# Substitutions in a nanobody against a bacterial LysR-type protein

The target is a bacterial HTH LysR-type domain-containing protein: MEGLEIHCKVWLEREGKVVFGRGRLELLKGIQEYGSLAETARHLGMSYRAAWGRLKSSEDRLGLKLVEKVAGRGRGQRLNLTPLSQKLLQAFEELEQELTALLAARKARFDQHLDSLNNPIC

The starting binder is a 124-residue nanobody: QVKLEESGGGLVQAGGSLRLSCAASERTSSVSLMAWFRQAPGAEREFVAVIPMTTGKAYYADSVKGRFTISRDNAKVTVYLQMNNLKREDTAVYFCAVYRQPRGYDPPDYTKYWGQGTQVTVSS

Predicted starting complex, target first:
Amino acid sequence: MEGLEIHCKVWLEREGKVVFGRGRLELLKGIQEYGSLAETARHLGMSYRAAWGRLKSSEDRLGLKLVEKVAGRGRGQRLNLTPLSQKLLQAFEELEQELTALLAARKARFDQHLDSLNNPIC
Amino acid sequence: QVKLEESGGGLVQAGGSLRLSCAASERTSSVSLMAWFRQAPGAEREFVAVIPMTTGKAYYADSVKGRFTISRDNAKVTVYLQMNNLKREDTAVYFCAVYRQPRGYDPPDYTKYWGQGTQVTVSS
């Protein structure tokens, strides 16, 4: 099928609740770049409250911290990714890349299933 | 806009080899995967090979498996296609593609960029 593209969504769940997905991935990447949830939310077009809520819900559902303040450094503290969130970010990106690669490689087989519909028996 | 510079095409005898390369004008962290596609005259563009920039675990079309090898150089944001044991049916324009890291989250922006193509011609 010319012009069609295959895409997928992937997310992590625990006990039927979303724990991590692209939205949280973008939050972590922004915090890594800007050191600030407020700045990250602004770049993503998301309210601060929405960004915080998503981050907090992931931490609650994991039972682990994804971000941490730099302890004892005073006003204007930065947010850092925890070692867990750094590994999660890397693992999730690798998964997305491999799924995208697999879908690109399988498109031809998908089209073969449809070729008889597009090319009637003559 | 990502710029792609393809090279390495040309005329080669059947059974011969060529090595294609494609450099992207992009940071490594902004590129998700790179791929090669090809298009013979009068045919649709077809998948050849793809490599994720993080893992390097490549996938190939059945028609080129065992003869072609895709590889990457993350520092140069460059992908290569080593083509061995070339056949007449490999004659095509070969296009490099870059899949950028998706942006956004609902729905994500899955942006893909194409090179201008490089001609590979396999003679008998």

The site centers on the target's helical stretch from E93 to R109, which faces the binder's CDR1, CDR2 and framework. CDR3 reaches toward target R22 and the loop residues H7 and K9. Numbering runs sequentially along each chain, without an antibody scheme, and substitutions are always in the binder. All structures and binding effects here are predicted, not measured.

## K57→R/G104→V

This mutant is predicted to bind far more weakly than the starting design, which remains the running best. Originally, K57 in CDR2 grazes target E98, and the backbone of G104 in CDR3 hydrogen-bonds to target R22. The mutant cannot be placed reliably on the target. Branched valine may restrict the loop, but neither substitution is isolated.

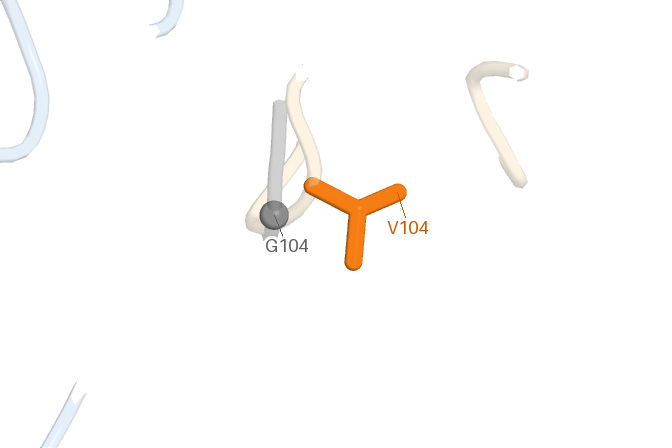
G104→V, with the old residue gray and the new orange; target residues, blue in close-ups, are too distant to appear here. Only one of the repeated predictions is pictured each time, with dashes for its possible hydrogen bonds; the text follows the consensus of the predictions, so the two can differ.

## P102→K/Y105→L

This variant is a keeper, with better predicted binding, and becomes the running best. In CDR3, K102 retains the backbone hydrogen bond to target R22 but loses proline's packing there. L105 keeps target M46 and trades R22 and G23 for E26 and L44. Binder Q101 gains a hydrogen bond to target K29, and binder R103 a salt bridge to target E26. Leucine plausibly suits the hydrophobic patch, though either substitution could be responsible.

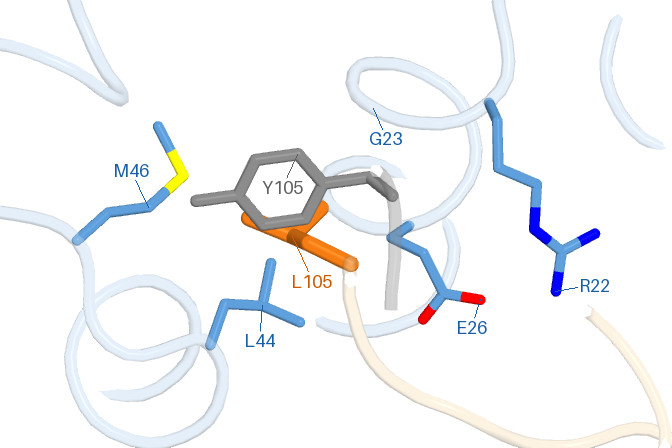
Y105→L with target R22, G23, E26, L44 and M46.

## Y59→R/Q101→V

The modelled interface after Y59→R/Q101→V is about as stable as before, so the running best stays. In CDR2, R59 still lies against target A101, L102 and A105, but loses tyrosine's contact with E98. In CDR3, V101 gives up hydrogen bonds to target K29 and E93. Those bonds may be dispensable, unless the substitutions offset each other.

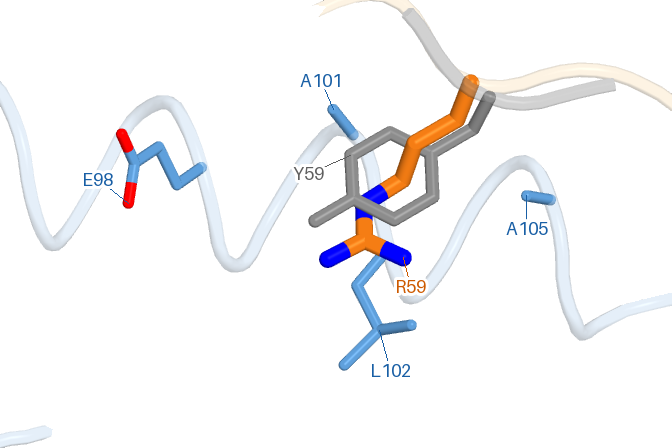
Y59→R with target E98, A101, L102 and A105.

## P52→V

P52→V is a predicted gain for binding and carries forward. This CDR2 position shifts from target A101 to Q97 and E98, while binder T54 loses its packing against target E94 and Q97. Valine may fit the aliphatic parts of those polar side chains better, or removing proline may relax the loop.

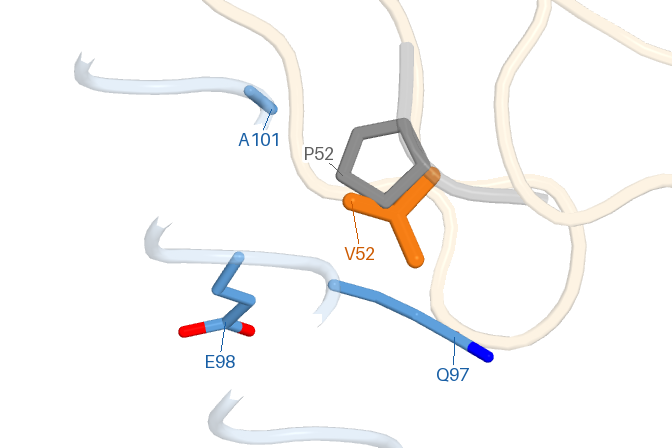
P52→V with target Q97, E98 and A101.

## T28→P/G104→S

This pair is flagged for a predicted affinity loss and is dropped. Position 28 in CDR1 has no lasting target contact either way. The backbone hydrogen bond from binder position 104 moves from target E26 to R22, and binder R103 loses its salt bridge to E26. That rearrangement could be costly, but so could an indirect effect of proline on CDR1.

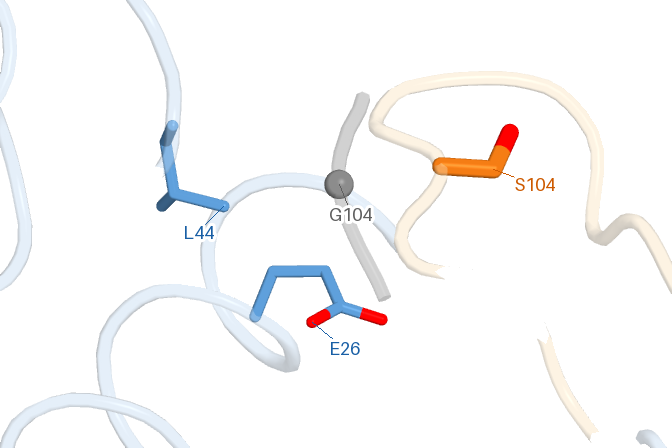
G104→S with target E26 and L44.

## V50→L/Y110→F

The sequence containing V50→L/Y110→F is expected to bind far more loosely and is discarded. L50 in CDR2 still touches target A101, and F110 in CDR3 still touches target T100. However, binder F47 separates from target A104, and binder V52 from target Q97 and E98. The larger leucine may wedge the surfaces apart, although losing the tyrosine hydroxyl could also matter.

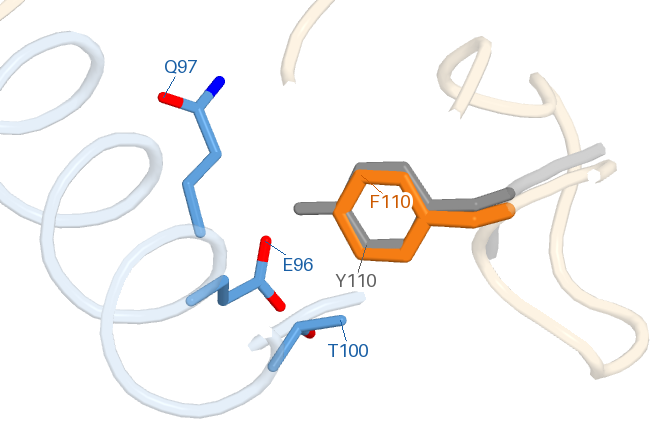
Y110→F with target E96, Q97 and T100.

## Y59→R/R103→D

This mutant is predicted to bind far more weakly than the running best and is dropped. No dependable binding arrangement emerges. Previously, binder Y59 covers target A101, L102 and A105, while R103 in CDR3 forms salt bridges with target E26 and E33. Since Y59→R is tolerated in an earlier pair, the likelier problem is aspartate facing those acids.

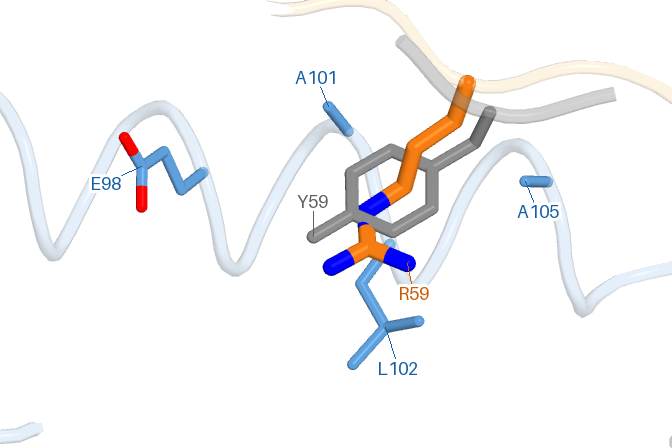
Y59→R beside target E98, A101, L102 and A105.

## D109→T/Y110→W

This CDR3 variant shows no real gain or loss in predicted binding and is not kept. T109 gives up a salt bridge with target R22 but also removes a negative charge near target E96. W110 keeps target T100 and adds E5 and H7. These effects may roughly cancel.

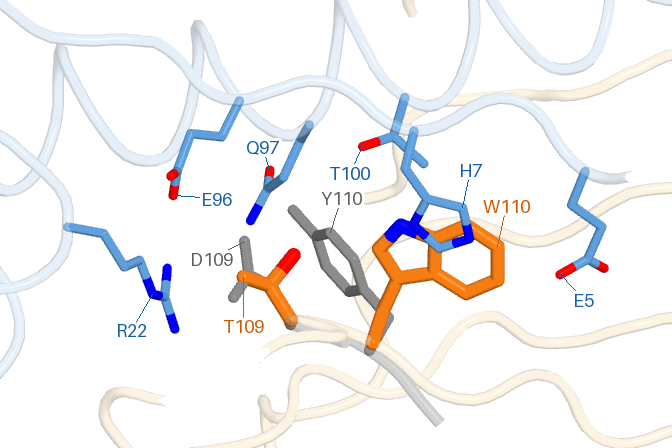
D109→T/Y110→W with target E5, H7, R22, E96, Q97 and T100.

## P107→Y

After P107→Y, the computed interface is about as stable as before, and the running best is unchanged. Proline at this CDR3 position makes no consistent contact, whereas tyrosine reaches target H7. The binder backbone also gains hydrogen bonds to target R22 and G23, but the added contacts bring no clear benefit.

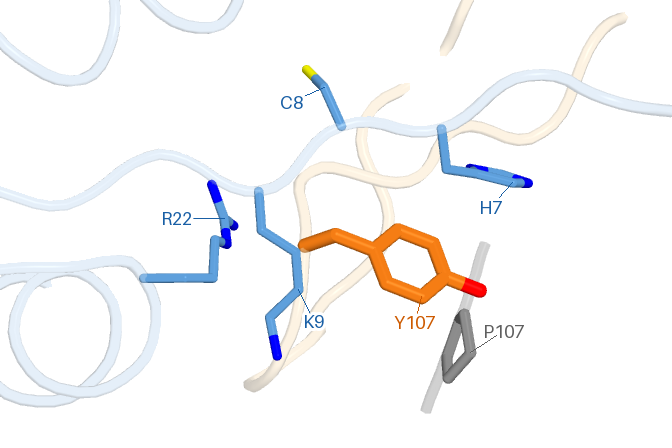
P107→Y, with the old binder overlaid on the new pose, near target H7, C8, K9 and R22.

## G104→S/P107→Y

This pair is a predicted gain for binding and becomes the running best. The S104 backbone hydrogen-bonds to target R22 as well as E26, and Y107 rests against target H7. Binder R103 exchanges its salt bridge with target E26 for a hydrogen bond to Y34 and packing on L44, and leaves the like-charged K29.

Tyrosine alone is neutral, so serine helps in this background, despite faring worse alongside T28→P. The two CDR3 residues may jointly support a better loop shape.

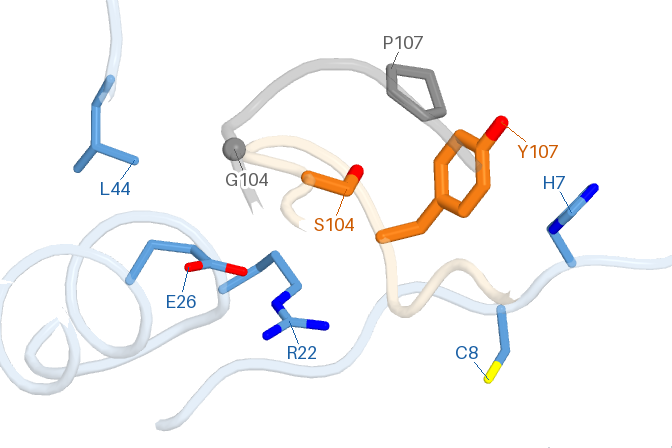
G104→S/P107→Y with target H7, C8, R22, E26 and L44.

## K57→T

K57→T registers as making little difference to predicted affinity and is not adopted. Threonine preserves this CDR2 position's packing against target E98 and adds a hydrogen bond. That bond may do little more than replace one to water.

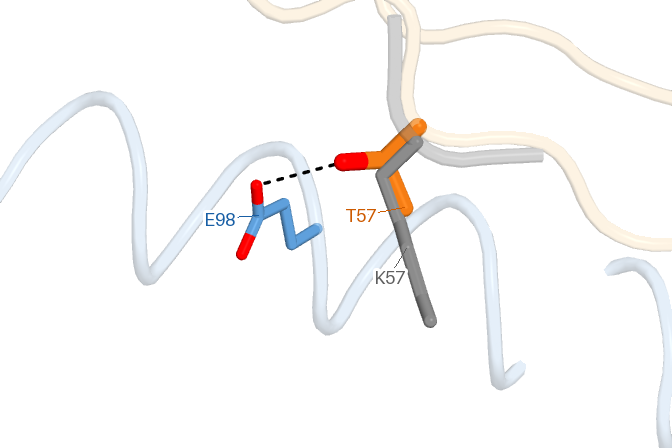
K57→T with target E98.

## D106→Q/P108→R

With these CDR3 substitutions, the sequence is expected to bind more loosely, so it is dropped. Position 106 only brushes target K9 and R22 in either form. R108 adds a salt bridge to target E96, which proline merely touches, but brings positive charge near target R22. Hydrogen bonds from binder Q101, R103 and S104 to target K29, Y34 and E26, respectively, disappear. Repulsion and loop rearrangement may both contribute.

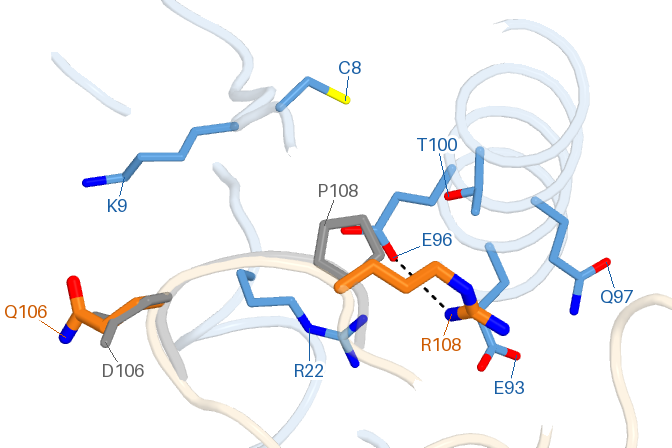
D106→Q/P108→R with target residues including K9, R22, E96 and Q97.

## S32→A

This mutant is predicted to bind about as strongly as the running best, which stays. Alanine in CDR1 keeps the packing against target Q97 and loses serine's hydrogen bond to it, suggesting that the hydroxyl contributes little.

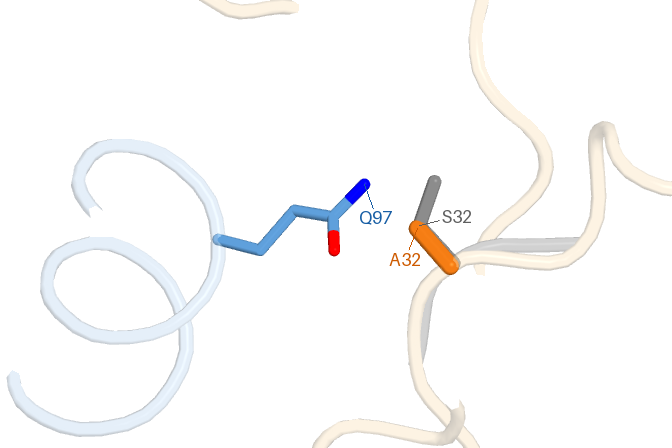
S32→A with target Q97.

## K102→T/P108→R

This variant is one to drop, with far worse predicted binding. Binder position 102 stays peripheral, skimming target R22 instead of E26. R108 loses proline's contact with target E96 and scarcely reaches H7. Binder T55, Q101 and R103 lose hydrogen bonds to target E98, K29 and Y34, so the disturbance extends into CDR2. Both mutants containing R108 fare worse, but neither isolates it.

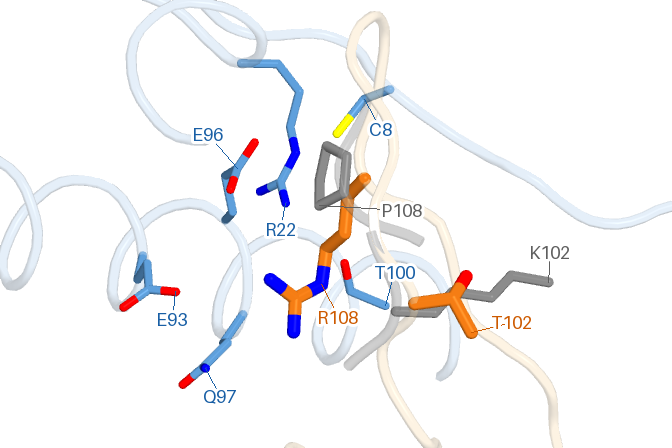
K102→T/P108→R with target residues including R22, E93 and E96.

## L105→F/Y107→N

The modelled interface after these CDR3 substitutions is less stable, and neither is kept. F105 leaves target E26 and L44 for G23, M46 and R54, while N107 loses the contact with target H7. Binder R103 also lets go of target Y34 and L44. Either change could unseat the loop.

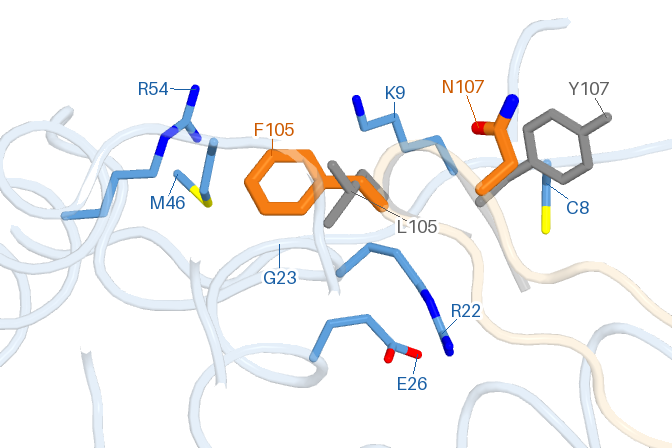
L105→F/Y107→N with target residues including G23, E26, M46 and R54.

## P108→L

P108→L is a predicted loss for binding and is discarded. Leucine keeps target E96 and adds packing and a backbone hydrogen bond with target C8. Meanwhile, CDR3 loses hydrogen bonds to target K29, Y34 and E26. Reaching toward C8 may pull the loop into a less favorable position.

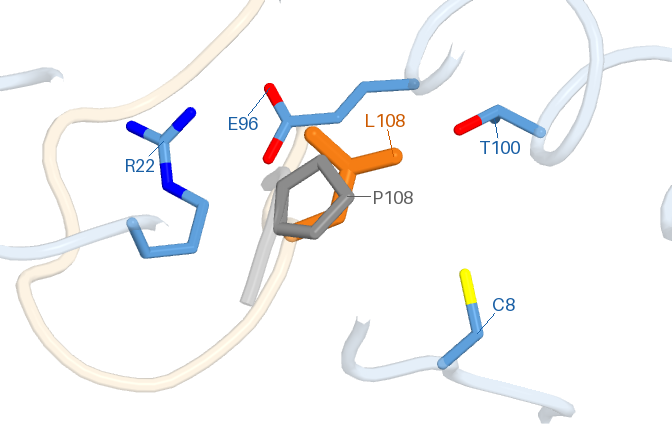
P108→L with target C8, R22, E96 and T100.

## P108→Y

P108→Y comes up as roughly neutral for predicted affinity, leaving the running best in place. It loses the same hydrogen bonds as the leucine mutant, so their loss alone does not decide the outcome. Tyrosine extends the packing from target E96 to Q97 and T100, which may compensate.

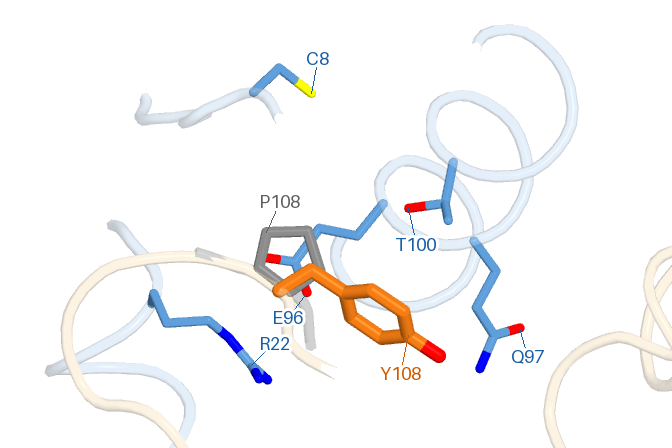
P108→Y with target C8, R22, E96, Q97 and T100.

## K57→T/R100→V

The sequence containing K57→T/R100→V is expected to bind about as tightly as before and is not carried forward. T57 again adds a hydrogen bond to target E98. Binder position 100 in CDR3 has no persistent target contact as either arginine or valine, consistent with the lack of change.

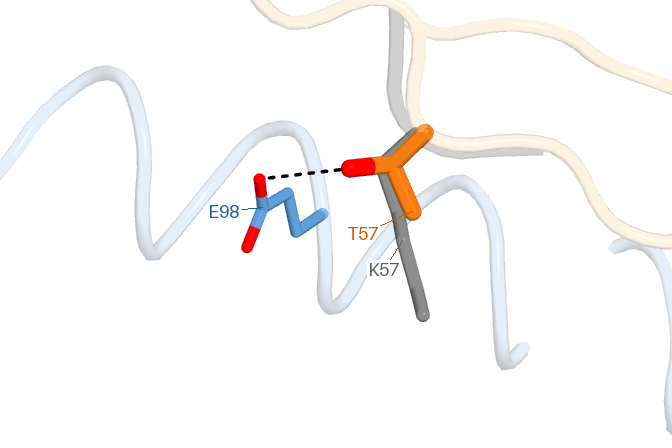
K57→T beside target E98.

## The final design and what the target favors

The overall best carries P52→V/P102→K/G104→S/Y105→L/P107→Y. Its interface is modelled with confidence, and its predicted binding is far better than that of the starting design.

Final sequence: QVKLEESGGGLVQAGGSLRLSCAASERTSSVSLMAWFRQAPGAEREFVAVIVMTTGKAYYADSVKGRFTISRDNAKVTVYLQMNNLKREDTAVYFCAVYRQKRSLDYPDYTKYWGQGTQVTVSS

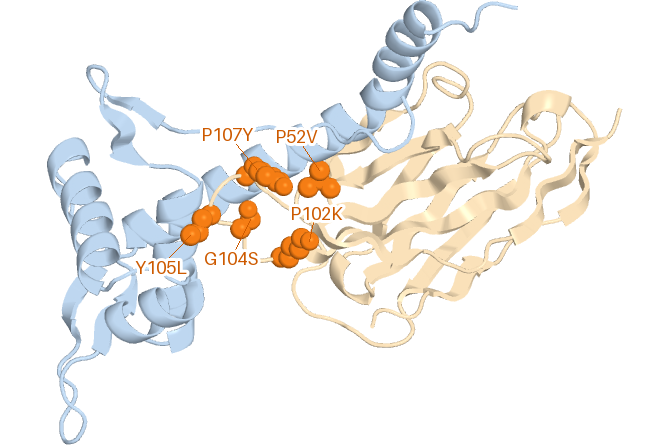
The final complex, with the target pale blue, the binder pale orange and the substituted side chains as orange spheres.

Along the target's Q97 to A105 stretch, the predictions favor a close-fitting, mostly hydrophobic binder surface built from L33, F47, V50, V52 and Y59, with Y110 against target T100. Valine at 52 is the one single substitution that improves predicted binding alone. Adding or removing a hydrogen bond at binder positions 57 and 32 changes little.

In CDR3, they favor leucine at 105 against target E26 and L44, introduced together with K102. They also favor S104 paired with an aromatic Y107 on target H7. Binder R103 is worth retaining near the target's acidic residues, and position 108 does best with proline or tyrosine.

The predictions argue against leucine at binder position 108. From paired substitutions only, they also discourage extra bulk at 50, an acid at 103, valine at 104 and arginine at 108. Since a neutral substitution can become useful beside another, CDR3 changes are best judged in combination.